# Substitutions in an antibody Fv modelled against a planctomycete DUF4351 protein

The starting design is an antibody Fv that sits against helices and an intervening loop of a DUF4351 domain-containing protein from a Planctomycetaceae bacterium. All structures and outcomes are computed, so each change in binding is a prediction and not a measurement.

Target: MRESVTYQAILEEGREEGGIRELHRMILRQGRVRFGEADEAVRQQIEAIRDIDRLEDLTERLVIVSSWDELMA

Starting design: VH: EVKLEESGGGLVQPGGSMKLSCVASGITFSKAWQSWVRQSPEKGLEWVAEIKNKPLSYATHYAASVKGRFTISRDDSKSSVYLQMNNLRPEDTGIYYCTTLAQGNRPIWYWGQGTSLTVSS VL: DIVLTQSPASLAVSLGQRATISCRASESITYSGFSALNWFQQRPGQPPKLLIYATSRLASGVPARFSGSGSGTDFSLNIHPMEEDDTAMYFCQQKTYYPYTFGGGTKLEIK

This is the structural model for those sequences.
Amino acid sequence: MRESVTYQAILEEGREEGGIRELHRMILRQGRVRFGEADEAVRQQIEAIRDIDRLEDLTERLVIVSSWDELMA
Amino acid sequence: EVKLEESGGGLVQPGGSMKLSCVASGITFSKAWQSWVRQSPEKGLEWVAEIKNKPLSYATHYAASVKGRFTISRDDSKSSVYLQMNNLRPEDTGIYYCTTLAQGNRPIWYWGQGTSLTVSS
Amino acid sequence: DIVLTQSPASLAVSLGQRATISCRASESITYSGFSALNWFQQRPGQPPKLLIYATSRLASGVPARFSGSGSGTDFSLNIHPMEEDDTAMYFCQQKTYYPYTFGGGTKLEIK
Repeated sequence: MRESVTYQAILEEGREEGGIRELHRMILRQGRVRFGEADEAVRQQIEAIRDIDRLEDLTERLVIVSSWDELMA
Repeated sequence: EVKLEESGGGLVQPGGSMKLSCVASGITFSKAWQSWVRQSPEKGLEWVAEIKNKPLSYATHYAASVKGRFTISRDDSKSSVYLQMNNLRPEDTGIYYCTTLAQGNRPIWYWGQGTSLTVSS
Repeated sequence: DIVLTQSPASLAVSLGQRATISCRASESITYSGFSALNWFQQRPGQPPKLLIYATSRLASGVPARFSGSGSGTDFSLNIHPMEEDDTAMYFCQQKTYYPYTFGGGTKLEIK
């Protein structure tokens, strides 16, 4: 039971980190399709975001913006 | 230096057709989004049509006032964008600007000098 | 279509003073905290030139005396200090929703 709870906590942390990393990849991929390759500063800015709600807002914005600067505004 | 040069305007009767062309230089044309904007004294500036690039499947969008009558197209090998205008009406009269939105970190929006279209009997 | 109403239609401002131009949208143009409200300057005999994008961001090469603000339905362009070269037509544009639309324009001139 105690070991199972610790194992579940490790799995949940890995799941959250995987979700954040996947959102980073998706934003960078979709933005590359729309605006071209992000420069290093923009890539680092996106990869520094760990708030999943913020990252999901960025995916919604991708529909209407026409540049990286507008996306990250 | 980026240059956009429109051509093909002129005088046409209502119900007629006209094709506008725009040639771009000084940009990576194939990566940019292309559009047409027109201007008249009566209506001011009006967005007409947009065509995206190849990664976005050349998707097109039109103002309601021209949808079904106008067709935007592009030829990336010629760095050119076109506007085929059918069933022209007097309210289509104006100066037609070719515009290019260069993709990247910041939006850079280039405009041509415009070509004049007059739809009148 | 989203209608953009600019006011005033015409404005005369003394050199060095502040010019303020309003743009009101018929419905909110804010989406996910982002408003694609742009401002263009058109000098006589020239095509429009982008001044402000995304409500408040200066386009490349535009001096800091231009500024933009707003959200939802109410937006403004400020020019301070007013300079002789600022005599032009000014247009707002929204790109949040298709079809993209422009305001009717504001003629700005030196008093």

Residues are numbered sequentially along each chain, not by an antibody scheme. The heavy chain meets target V33 to F35, D39 and S66, and its CDR-H3 pairs backbone to backbone with target F35, W68 and D69. The light chain covers target E60, R61, I64 and V65 with CDR-L1, and also reaches the acidic pair D69 and E70.

1. Heavy-chain G104→A is computed to be unfavorable. The glycine forms backbone hydrogen bonds with target F35 and W68, whereas the variant cannot be placed reliably. Such a close approach may leave no room for a methyl group, or may need a backbone conformation that glycine adopts most easily.

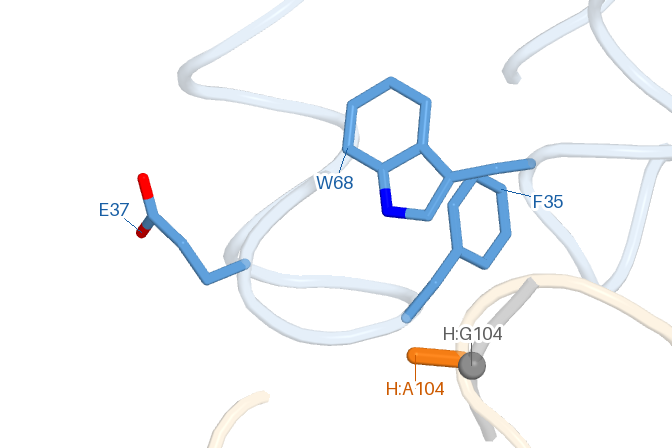
Heavy-chain G104→A near target F35, E37 and W68, with the old side chain in gray, the new one in orange and target residues in blue. In every panel, a dashed line is a polar contact in that particular model; the text goes by what most predictions agree on, which may be fewer bonds.

2. Heavy-chain W33→F makes no appreciable difference in silico. The tryptophan rests against target S66, while the smaller ring only grazes target R34. Heavy-chain Q103 gains a hydrogen bond to the R34 backbone, which may offset the lost packing. The starting design remains the current lead.

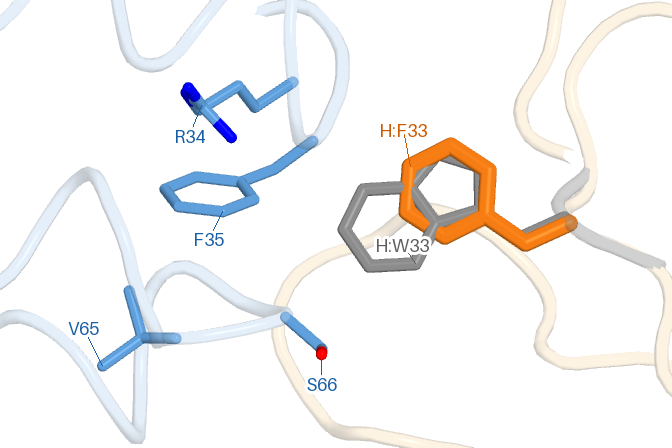
Heavy-chain W33→F with target R34, F35, V65 and S66.

3. Heavy-chain Q103→M underperforms in silico. Glutamine lies against target F35, and methionine might be expected to suit that aromatic neighbor, yet no dependable pose emerges. The polar amide may matter, although its starting contact does not explain why.

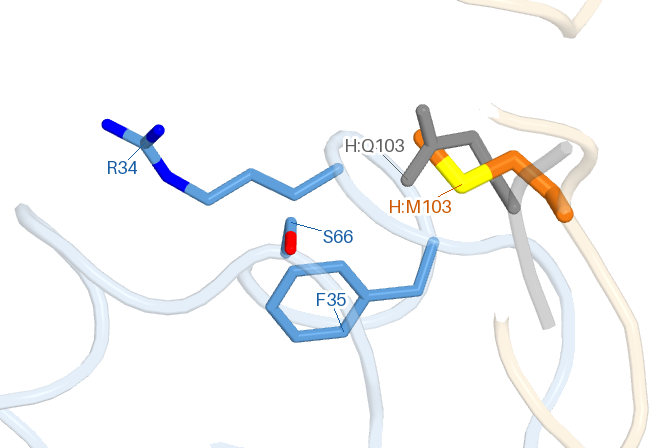
Heavy-chain Q103→M, overlaid on the earlier design's pose, with target R34, F35 and S66.

4. With heavy-chain R106→Y, predicted binding is essentially unchanged. Arginine only brushes target S67 and D69, and tyrosine settles against D69. The added packing brings no net gain, suggesting a peripheral position, and the substitution is not kept.

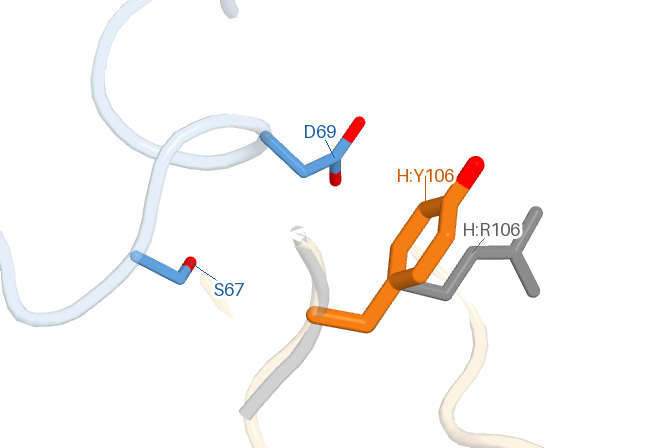
Heavy-chain R106→Y beside target S67 and D69.

5. Light-chain F34→N is computed to be unfavorable. Phenylalanine covers target R61, I64, V65 and E70, and with asparagine the binding mode becomes uncertain. A small polar amide is probably a poor cover for the exposed isoleucine and valine.

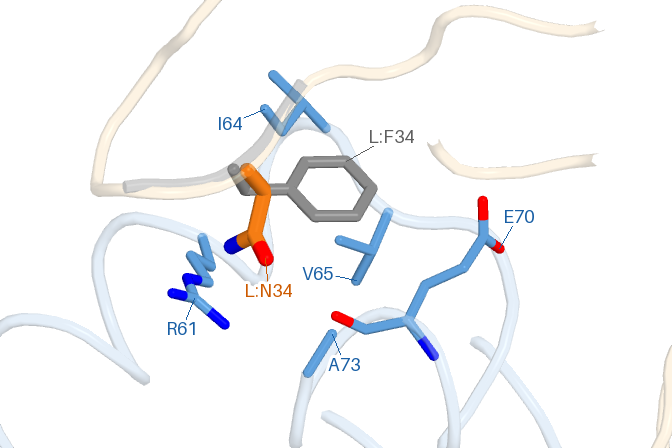
Light-chain F34→N, overlaid on the earlier design's pose, with target R61, I64, V65, E70 and A73.

6. The variant combining heavy-chain N105→F + light-chain Y31→R + light-chain R57→M underperforms in silico. It removes an asparagine hydrogen-bonded to target D39, a tyrosine lying on target E60 and I64, and an arginine salt-bridged to target D69. Any of these losses could matter, but the variant has no reliable pose and the substitutions cannot be judged separately.

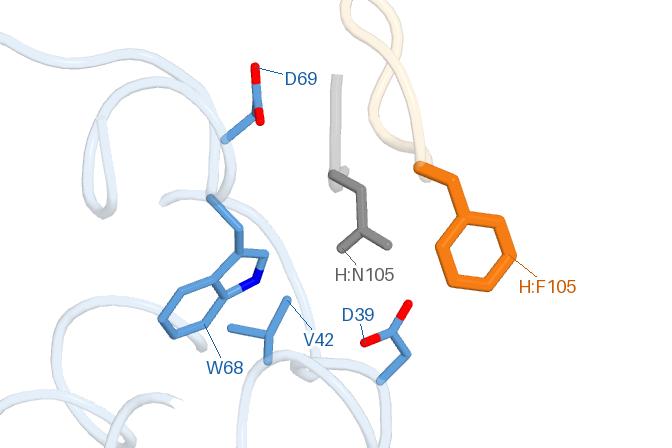
Heavy-chain N105→F, overlaid on the earlier design's pose, with target D39, V42, W68 and D69.

7. For light-chain Y53→A, the computed effect is unfavorable. This framework tyrosine hydrogen-bonds to target D69 and packs against both D69 and E70. Alanine offers neither the hydroxyl nor the ring, which plausibly explains why the complex is no longer modelled with confidence.

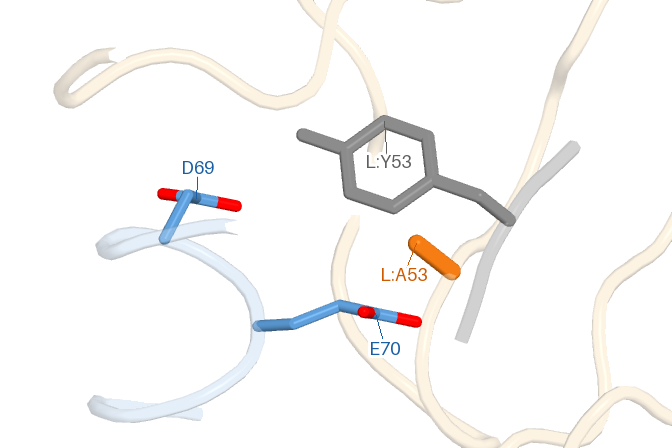
Light-chain Y53→A with target D69 and E70.

8. Light-chain S32→H outperforms the starting design in silico. Serine hydrogen-bonds to target E60. Histidine reaches further, bonding to target D57 and packing against D57 and E60, while the backbone hydrogen bond to target R61 persists. Light-chain Y31 takes over the bond to E60, so both carboxylates now have partners, a likely source of the gain. This variant becomes the current lead.

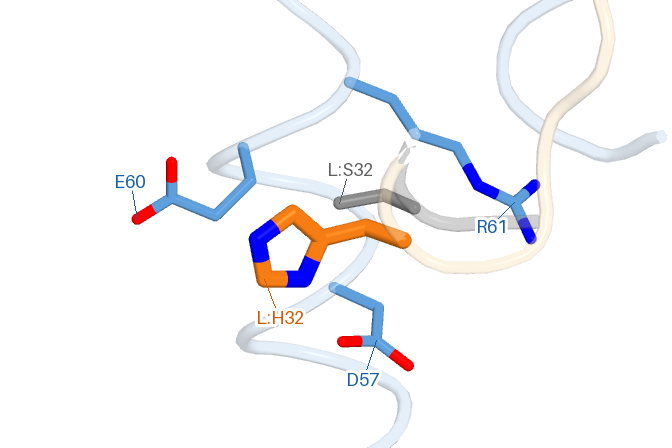
Light-chain S32→H with target D57, E60 and R61.

9. Together, heavy-chain N105→K + light-chain H32→K + light-chain R57→Y are computed to be unfavorable. The heavy-chain lysine forms a salt bridge with target D69, and the light-chain lysine forms one with target E60, but the hydrogen bonds to target D39 and D57 disappear. The new tyrosine keeps only the contact with target A73, giving up arginine's salt bridge to D69, and light-chain Y53 loses its bond to D69 as well. The new charge pairs apparently fail to repay these losses.

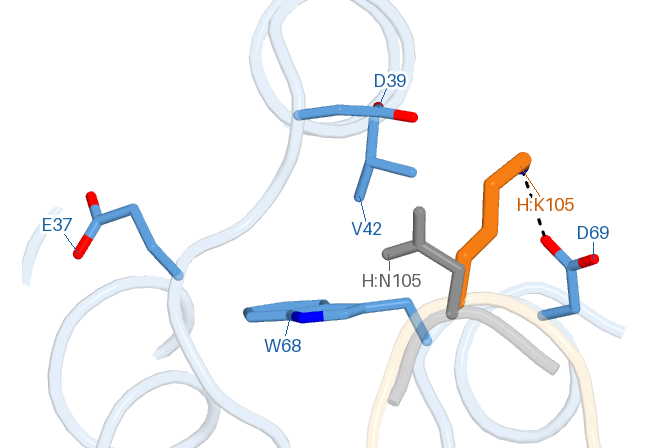
Heavy-chain N105→K with target E37, D39, V42, W68 and D69.

10. Heavy-chain R106→A + light-chain H32→S + light-chain F34→Y underperforms the current lead by a wide margin in silico. The arginine makes only glancing contacts, but reverting to serine removes the partner of target D57, and tyrosine adds a hydroxyl to the ring that covers target I64 and V65. Burying that hydroxyl could be costly, although without a trustworthy pose the cause remains open.

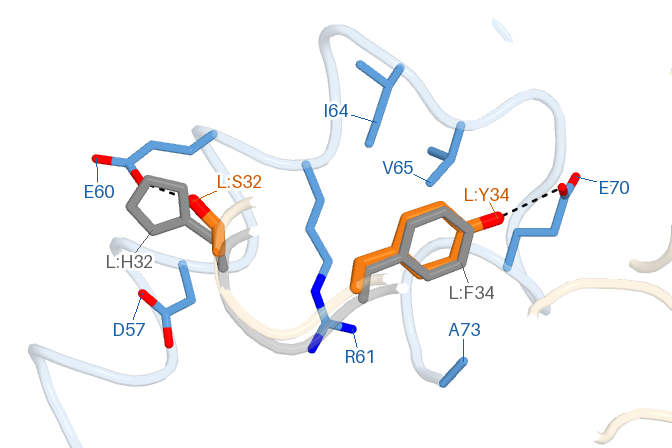
Light-chain F34→Y + H32→S with target D57, E60, R61, I64, V65, E70 and A73.

11. Heavy-chain P55→F + heavy-chain R106→K + light-chain F34→L is computed to be favorable. The new phenylalanine packs on target V33, which proline scarcely reaches in the current lead, while lysine remains as peripheral as arginine. Leucine keeps target R61 and I64 but releases V65, E70 and A73. Light-chain K95, perhaps using the freed space, gains a hydrogen bond to the I64 backbone and a salt bridge with E70, while heavy-chain L56 leaves target R34. No single substitution can be credited, and all three pass into the current lead.

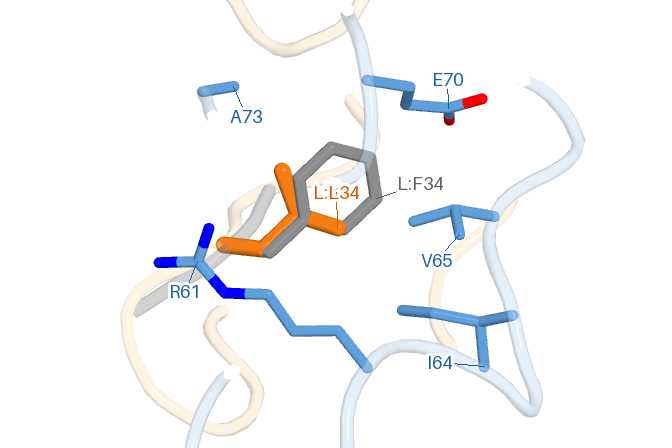
Light-chain F34→L with target R61, I64, V65, E70 and A73.

12. Light-chain G33→Y underperforms in silico. The backbone hydrogen bond to target R61 survives, and the ring adds packing on target D57. Elsewhere, heavy-chain L56 and light-chain T96 gain contacts with target R34 and I64, respectively, while heavy-chain Q103 loses its contact with target S66. These changes do not clearly explain the result, but the loop may need glycine's flexibility.

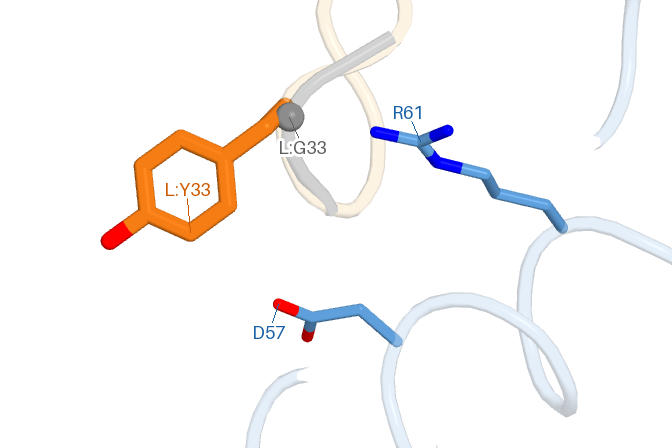
Light-chain G33→Y with target D57 and R61.

13. The computed outcome of heavy-chain F55→V + heavy-chain A102→L + light-chain K95→Q is unfavorable. Valine still packs on target V33, and leucine, like alanine, hardly touches target S66. Glutamine loses both the hydrogen bond to the target I64 backbone and the salt bridge with target E70. That loss is a plausible cause, though not an isolated one, and new contacts from heavy-chain G104 to S66 and P107 to E70 do not compensate.

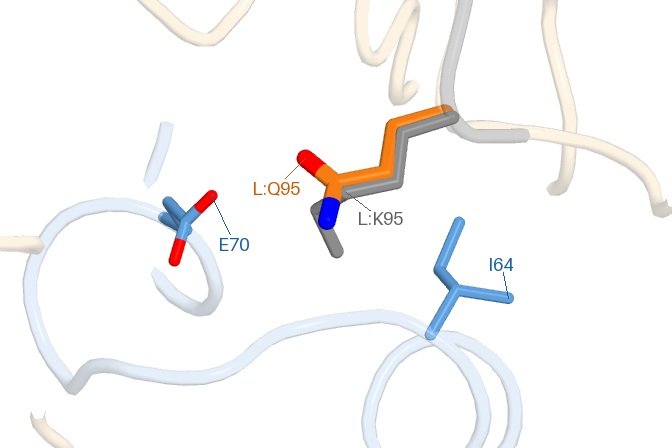
Light-chain K95→Q with target I64 and E70.

14. Light-chain L34→V underperforms the current lead in silico. Valine retains target R61 and I64 and adds V65, and heavy-chain L56 and light-chain T96 gain packing. However, light-chain G33 and K95 lose their hydrogen bonds to R61 and I64, and heavy-chain Q103 leaves target S66. The shorter, β-branched side chain may shift the loop enough to disturb its neighbors.

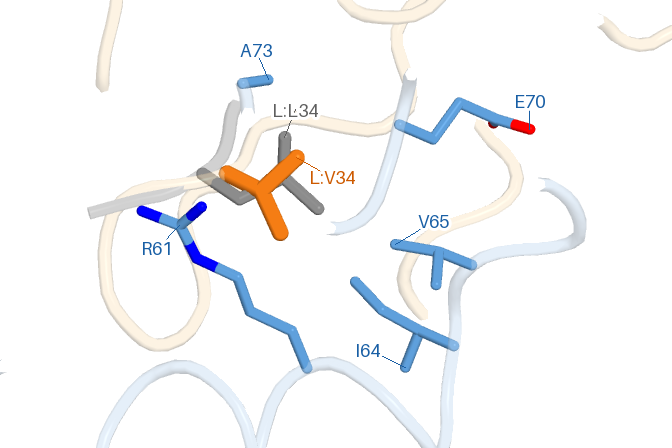
Light-chain L34→V with target R61, I64, V65, E70 and A73.

15. Light-chain A36→L is computed to be favorable. Alanine barely reaches target E70, whereas leucine packs against both I64 and E70, and heavy-chain P107 also comes to rest on E70. Light-chain K95 loses its salt bridge but keeps its hydrogen bond to the I64 backbone. Filling this space appears to be worth more than the charge pair, and the substitution is kept.

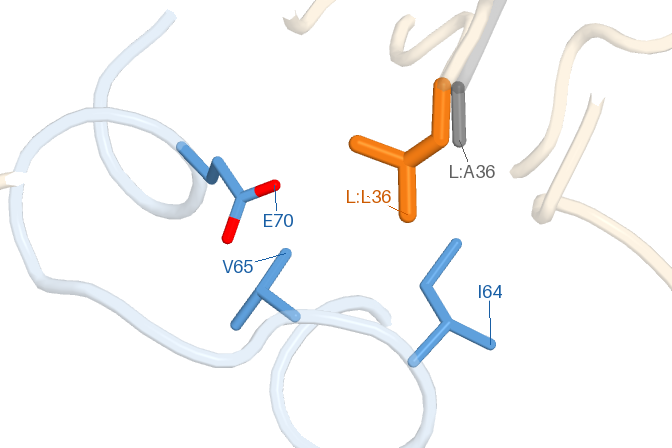
Light-chain A36→L with target I64, V65 and E70.

This last variant is the best overall, carrying heavy-chain P55→F + R106→K and light-chain S32→H + F34→L + A36→L. It far outperforms the starting design in silico, and its interface is predicted with confidence.

Final design: VH: EVKLEESGGGLVQPGGSMKLSCVASGITFSKAWQSWVRQSPEKGLEWVAEIKNKFLSYATHYAASVKGRFTISRDDSKSSVYLQMNNLRPEDTGIYYCTTLAQGNKPIWYWGQGTSLTVSS VL: DIVLTQSPASLAVSLGQRATISCRASESITYHGLSLLNWFQQRPGQPPKLLIYATSRLASGVPARFSGSGSGTDFSLNIHPMEEDDTAMYFCQQKTYYPYTFGGGTKLEIK

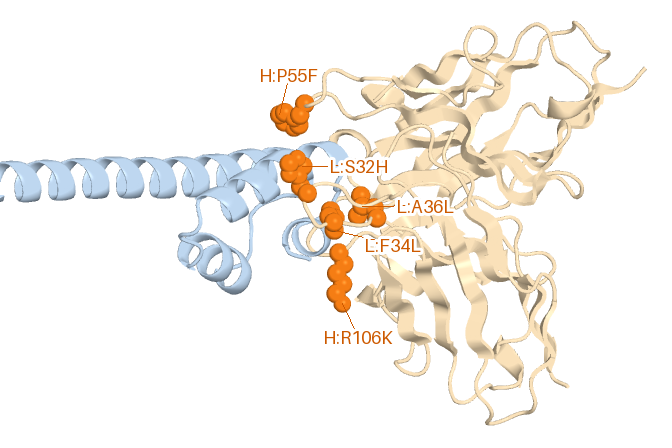
The whole final complex, with the target in pale blue, the binder in pale orange and side chains that differ from the start as orange spheres.

Against this target, the predictions favor nonpolar cover around I64 and well-placed hydrogen bonds to the surrounding carboxylates. Leucines at light-chain 34 and 36 supply the cover, with light-chain K95 bonding to the target backbone. Light-chain Y31 and H32 serve target E60 and D57, while light-chain Y53 and R57 hold target D69. On the heavy chain, G104 and N105 pair with the backbone of target W68 and D69, Q103 rests on target S66, and F55 packs on target V33, although its individual contribution is unresolved.

The predictions disfavor enlarging heavy-chain G104 or light-chain G33, replacing heavy-chain Q103 with methionine, truncating light-chain Y53, and placing asparagine or valine at light-chain 34. Aromatic swaps at heavy-chain 33 and 106 offer little. Although the surface is acidic, the modelled complexes favor a close fit and preserved hydrogen bonds over simply adding salt bridges.